A helical minibinder against a Methanobrevibacter DUF86 protein

The starting design was a 92-residue minibinder that lay against a DUF86 domain-containing protein from Methanobrevibacter, with its first helix forming most of the interface and its second supplying the rest. All structures and binding effects here were computed and would need testing in the laboratory.

Target sequence: MNEKDKKTVESIIFYCNRMQAHVNRFGDDKGIYLSDIQFQDACSSVIINIGEFVGRLSDEFKSEYPDIPWSKIICMRNIHAHNYESVIDEIIWETIQEDIPYLKQYLENVLNE

Starting design: MSGAERAEQKKENAKKVKALTFAINFYKRYIRYIILMLQEDEAQDAEGKRTGEPEGKTRARRAWMRQLRTFLPEFREALAESKRMLAAVLAQ

Backbone model:
């Protein structure tokens, strides 16, 4: 793995950890998330940044790890940039609970190879 | 195939199952939300026609609707492929 891709992976993990920090700060509860616009905005910002850094990964890296849907994660960033409050909030909460922890662990394992 | 080779293949298959399950759930989630977003945009487009919405706002919404319509078949194809790959791994 080249140095640029390594730094990009580390940035993605950083934002996965920032997501967990937001959840810890505001509360790990769907009801809290859906009722707090500041919590929602903080989490959406993290999702957009993850997609941005995924876009910086080389084609070589993405082809070496084809199990992750890199191109669709980039599409996710575009979707989250639009204002669909109730729909987007539900997507973000599910992403926080399911997608982010898996992606973090996957990339941590990649760095330890 | 030796016992060591069989154990390594089983471990590799387990990793593939986890990754494919992640991708399948991700695709299903976003397909559902893209469909709901298109339904909302279509309702807003009909309302804009009735109320004389500014042309610039109508144009921007329709451009985004076209992009969403591009994403939908791409996610559906990726989902179908991931399901085929998962079935193949589980059959081993």
């Amino acid at each position: 793995m080249n140095e640029k891709d390594k730094k990009t992976v580390e940035s993605i993990i950083f934002y996965c950890n920032r997501m967990q920090a937001h959840v810890n700060r505001f509360g790990d509860d769907k009801g809290i998330y859906l009722s707090d616009i500041q919590f929602q905005d903080a989490c959406s910002s993290v999702i957009i940044n993850i997609g941005e850094f995924v876009g910086r990964l080389s084609d070589e890296f993405k082809s070496e790890y084809p199990d992750i849907p890199w191109s669709k994660i980039i599409c996710m960033r575009n979707i989250h940039a639009h204002n669909y409050e109730s729909v987007i909030d539900e997507i973000i909460w599910e992403t926080i609970q399911e997608d982010i922890p898996y992606l973090k662990q996957y990339l941590e394992n990649v760095l330890n190879e | 195939m030796s016992g060591a080779e069989r154990a390594e293949q089983k471990k590799e298959n387990a990793k593939k199952v986890k990754a494919l399950t992640f991708a399948i759930n991700f695709y299903k989630r976003y397909i559902r939300y893209i469909i709901l977003m298109l339904q909302e945009d279509e309702a807003q487009d009909a309302e804009g026609k009735r109320t004389g919405e500014p042309e610039g706002k109508t144009r921007a919404r329709r451009a985004w609707m076209r992009q969403l319509r591009t994403f939908l078949p791409e996610f559906r194809e990726a989902l179908a492929e991931s399901k085929r790959m998962l079935a193949a791994v589980l059959a081993q």

Along the first helix, binder F22, F26 and Y30 covered a largely nonpolar surface around target P69, I73 and M76, while binder R29 and R32 faced a cluster of acidic residues. The second helix laid W64, F71 and F75 along the stretch from target K72 to Y84. This design served as the parent sequence until a variant outranked it.

The first step, A19R, weakened predicted binding. The alanine had rested against target D67, with a backbone hydrogen bond to target Y102. Arginine formed a salt bridge with D67, but the hydrogen bond disappeared, and the new charge pair apparently did not make up for the disturbed fit.

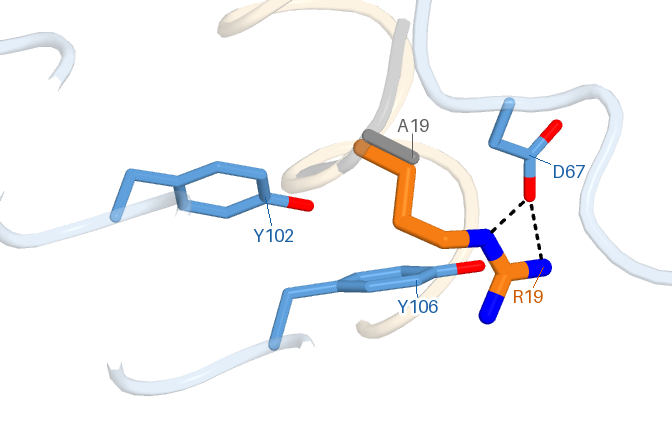
A19R near target D67, Y102 and Y106, with the old side chain gray, the new one orange and target residues blue. Dashes in these pictures mark polar contacts in a single prediction; the discussion ignores those that don't recur across predictions.

With Y30R, the binder was predicted to bind far worse. Tyrosine had touched target M76, H80 and I91 and hydrogen-bonded to H80 and T95. Arginine kept M76 and T95 and paired with target D99, but lost H80 and I91. This partly nonpolar site seemed to suit a ring with a polar tip better than a flexible, charged chain.

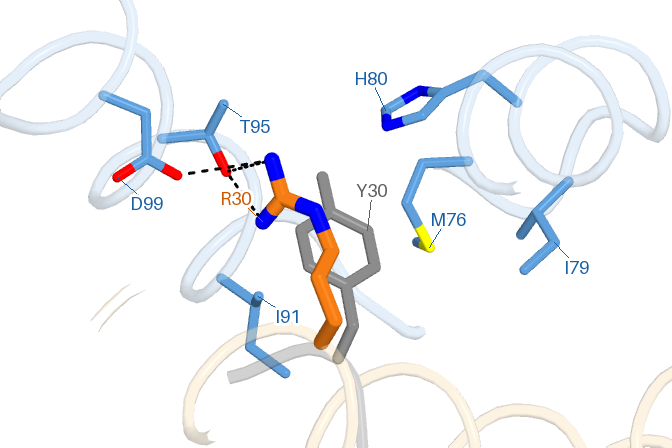
Y30R among target M76, H80, I91, T95 and D99.

The replacement R29F made binding much less likely, by the model. Arginine had formed salt bridges with target E94, E98 and D99, whereas phenylalanine merely leaned on target I91 and E94. Binder R32 also lost its bridge to E94. Leaving the acidic cluster without positive partners was the probable cost.

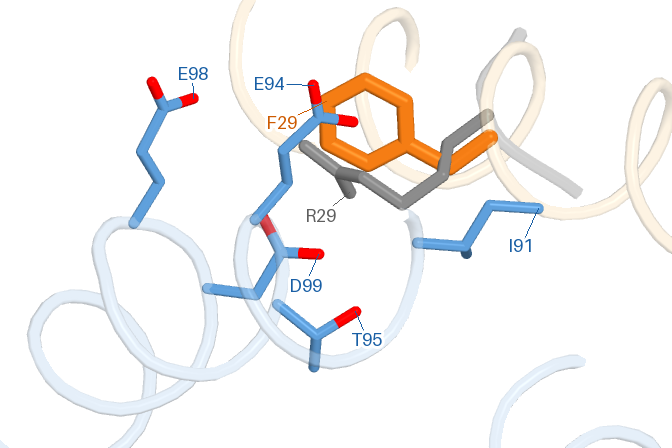
R29F beside target I91, E94, E98 and D99.

Y33N and M37W were made together, and predicted binding was far weaker. The short, polar asparagine kept target I91 but gave up the tyrosine's contacts with V87 and E90 and its hydrogen bond to E94. Tryptophan stayed on target I79 while exchanging Y84 for N83 and V87. Binder Y30 also lost its hydrogen bond to target H80. Either replacement, or both, could have been responsible.

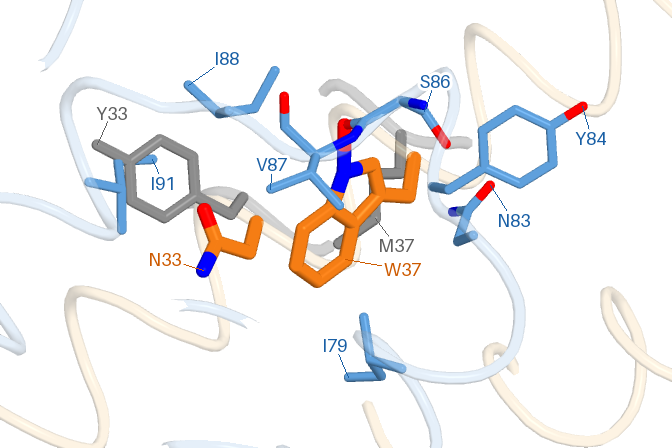
Y33N and M37W with target I79, N83, Y84, V87 and I91.

F22G gave a design predicted to bind much worse. The phenylalanine ring had nestled among target I68, P69, D99 and Y102, and glycine made no lasting contact. Removing the side chain probably left a gap, and glycine's flexibility may also have loosened the helix.

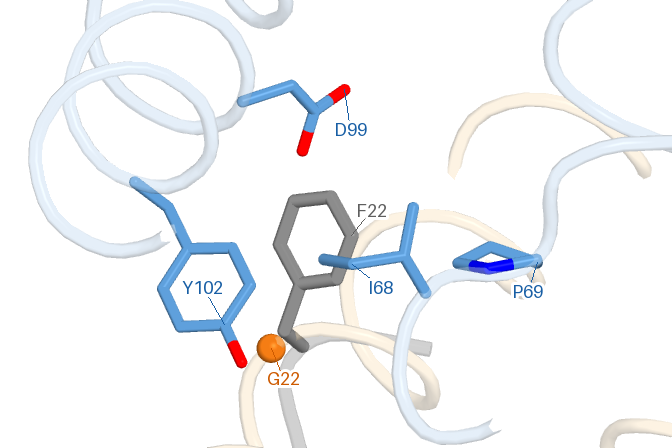
F22G facing target I68, P69, D99 and Y102.

After L36I, predicted binding was about the same. The side chain's contact moved from target V87 to neighboring I88, apparently an even trade between nonpolar partners on the same loop. The parent sequence kept its leucine.

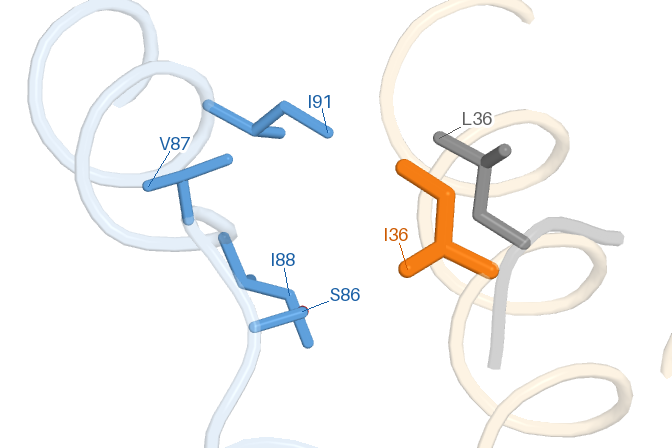
L36I near target V87 and I88.

E74D, in the second helix, left the binder about as likely to bind, by the model. Glutamate and the shorter aspartate carry the same charge, and each only grazed target K72, so little changed at the interface.

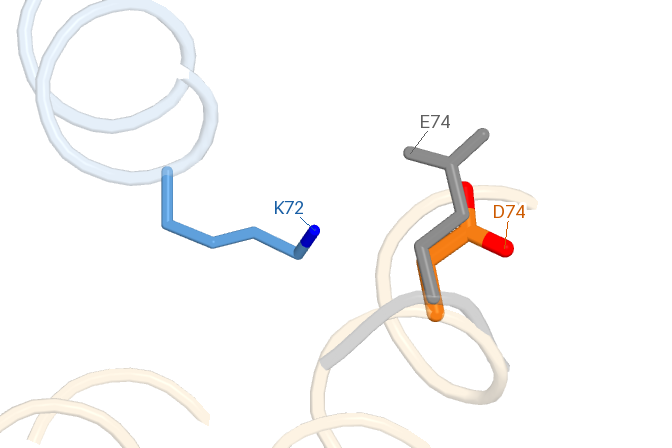
E74D beside target K72.

The model rated W64L about level with the parent sequence. Tryptophan had lain against target I79, H82 and Y84 and hydrogen-bonded to Y84. Leucine retained only I79, which binder L68 now reached as well. The large ring may have contributed less than its contacts suggested.

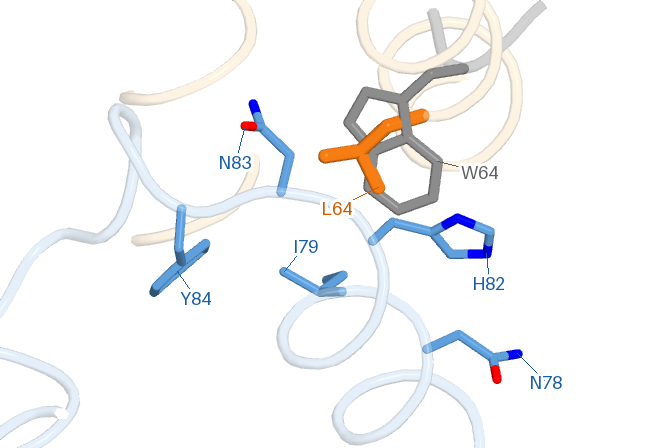
W64L with target I79, H82 and Y84.

Predicted binding became far weaker with F26Q. Phenylalanine had been surrounded by target P69, K72, I73 and M76. The variant could not be placed reliably on the target, so its contacts were unknown, but a polar amide was plausibly a poor substitute in such a hydrophobic setting.

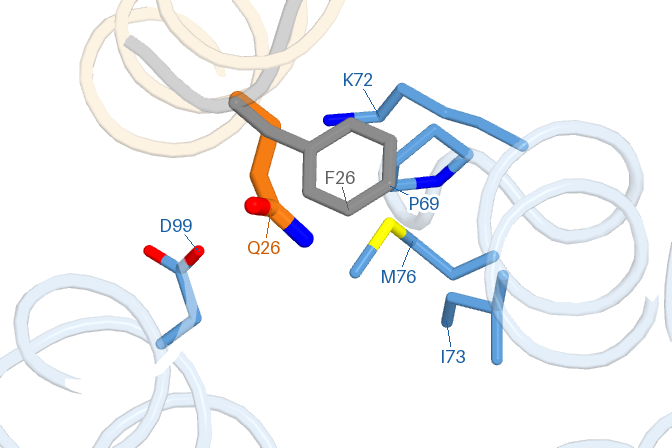
F26Q with target P69, K72, I73 and M76.

The pair A23F and E40L was predicted to bind worse. Where alanine had scarcely reached target D67, phenylalanine covered D67, I68 and P69, and position 40 shifted from target Y84 to V87. Meanwhile binder A19, F22 and F26 lost contact with target D67, P69 and I73, respectively. The added ring may have displaced its neighbors, although the two replacements were not tested separately.

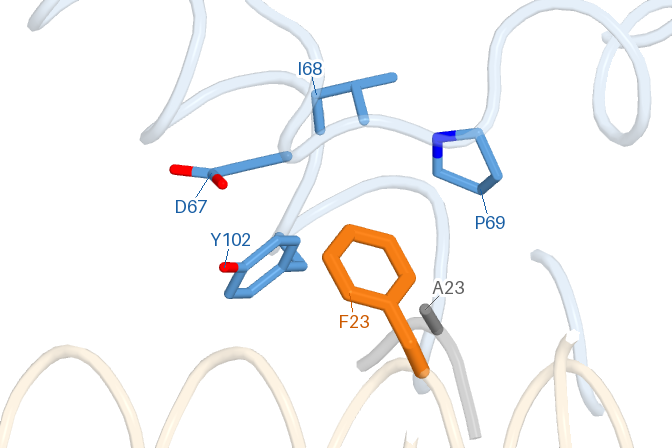
A23F near target D67, I68 and P69.

F22H made little difference to predicted binding. Histidine let go of target I68 and P69 but stayed against D99 and Y102, adding a hydrogen bond to D99. Set beside the glycine result, this suggested that the site needed filling and that a polar ring could do the job.

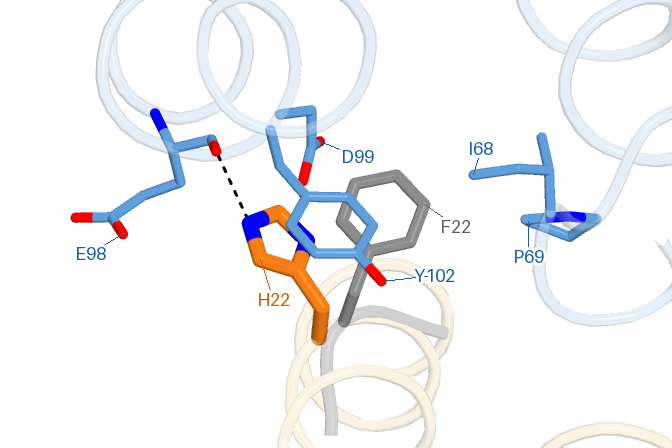
F22H among target I68, P69, D99 and Y102.

With F71Y, predicted binding was stronger, and the variant became the parent sequence. The ring still lay on target C75 and I79, and the residue now also hydrogen-bonded to target N78. The added hydroxyl probably helped by reaching a polar partner at the edge of a nonpolar patch without sacrificing the ring's packing.

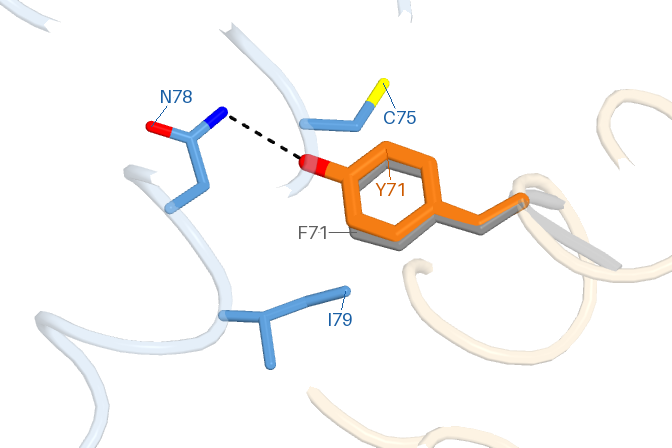
F71Y beside target C75, N78 and I79.

K18P, made on this new parent sequence, was predicted to bind about equally well and was not kept. Lysine and proline both only brushed target Y102. Proline usually disrupts a helix, and the contacts did not explain why it was tolerated here.

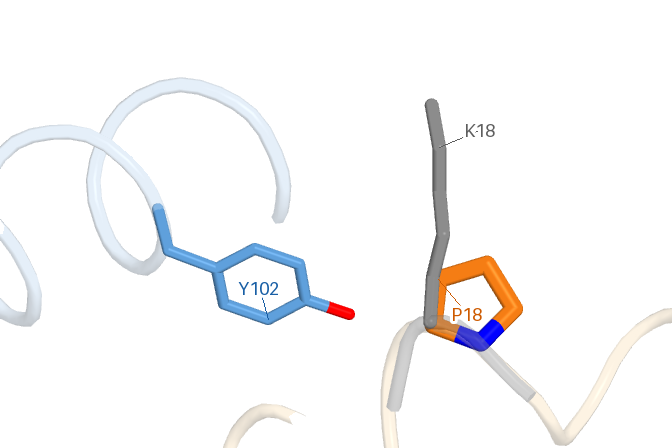
K18P near target Y102.

Combining F22N with M37W left the binder far less likely to bind, by the model. Asparagine held on to target Y102 but lost P69 and D99. Tryptophan again kept target I79 and left Y84, this time for S86 and V87. Losing the ring at position 22 was a plausible cause, given F22G, but M37W was never tried alone and may have shared the blame.

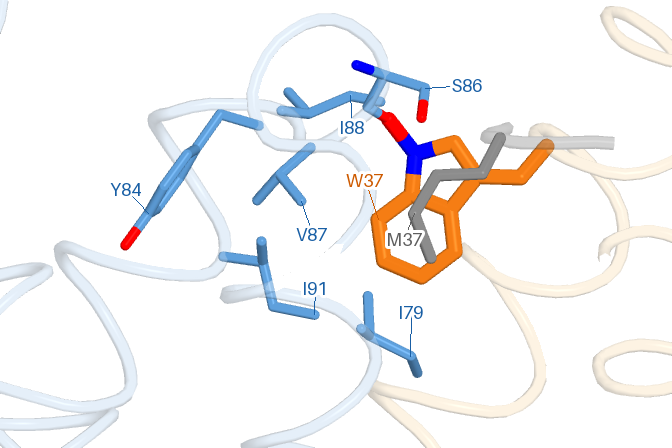
M37W with target I79, Y84, S86 and V87.

The next step joined K16R and Y33I; the result was predicted to bind better, and both were carried forward. Lysine had lacked a stable partner, whereas arginine formed a salt bridge with target D67, and binder A19 regained its backbone hydrogen bond to target Y102. In the parent sequence, Y33 had touched target I79, H80, I88 and I91, and the compact, nonpolar isoleucine kept I88 and I91. The gain could have come from the charge pair, a better hydrophobic fit, or both.

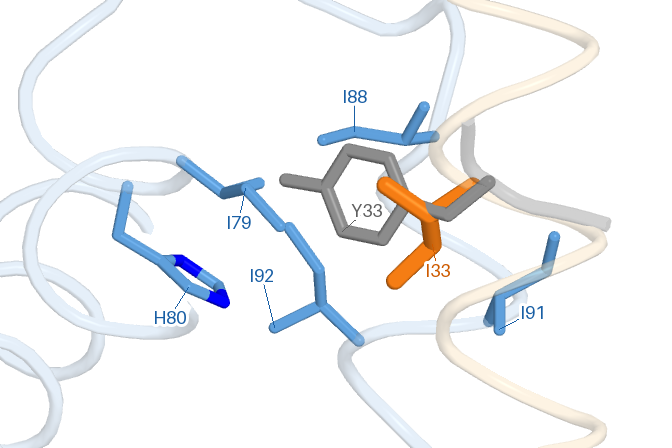
Y33I among target I79, H80, I88 and I91.

Y27L strengthened predicted binding and was retained. Leucine met target P69 and K72, just as tyrosine had. Around it, binder F22 exchanged target P69 for I73, binder A19 reached target Y106, and binder A78 reached target K72. The smaller side chain may have let both helices settle more snugly.

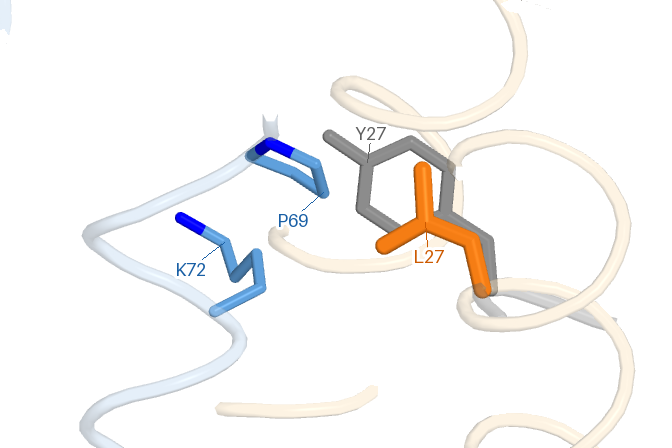
Y27L beside target P69 and K72.

The best design overall carried K16R, Y27L, Y33I and F71Y. It was predicted to bind far better than the start, with a confidently modelled interface.

Final design: MSGAERAEQKKENAKRVKALTFAINFLKRYIRIIILMLQEDEAQDAEGKRTGEPEGKTRARRAWMRQLRTYLPEFREALAESKRMLAAVLAQ

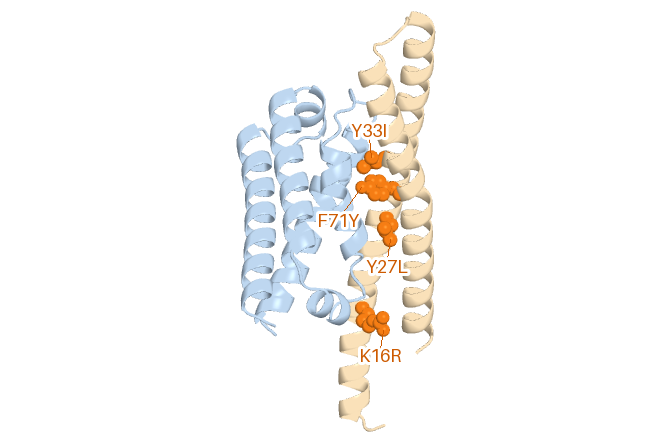
The final complex, with the target pale blue, the binder pale orange and side chains that differ from the start as orange spheres.

Against this target, the predictions favored an aromatic core on the binder's first helix: phenylalanine or histidine at 22 beside target D99 and Y102, phenylalanine at 26 over target P69, I73 and M76, and tyrosine at 30 against target H80. Next to that core, they favored arginine at 29 for target E94, E98 and D99. Leucine was preferred at binder position 27 and tyrosine at 71, where it could hydrogen-bond to target N78, while arginine at 16 and isoleucine at 33 were favored as a pair. Binder positions 18, 36, 64 and 74 tolerated the replacements tried. The predictions argued against emptying position 22, making 26 polar, removing the charge at 29 or placing arginine at 19 or 30, and, less certainly, against bulky rings at 23 and 37.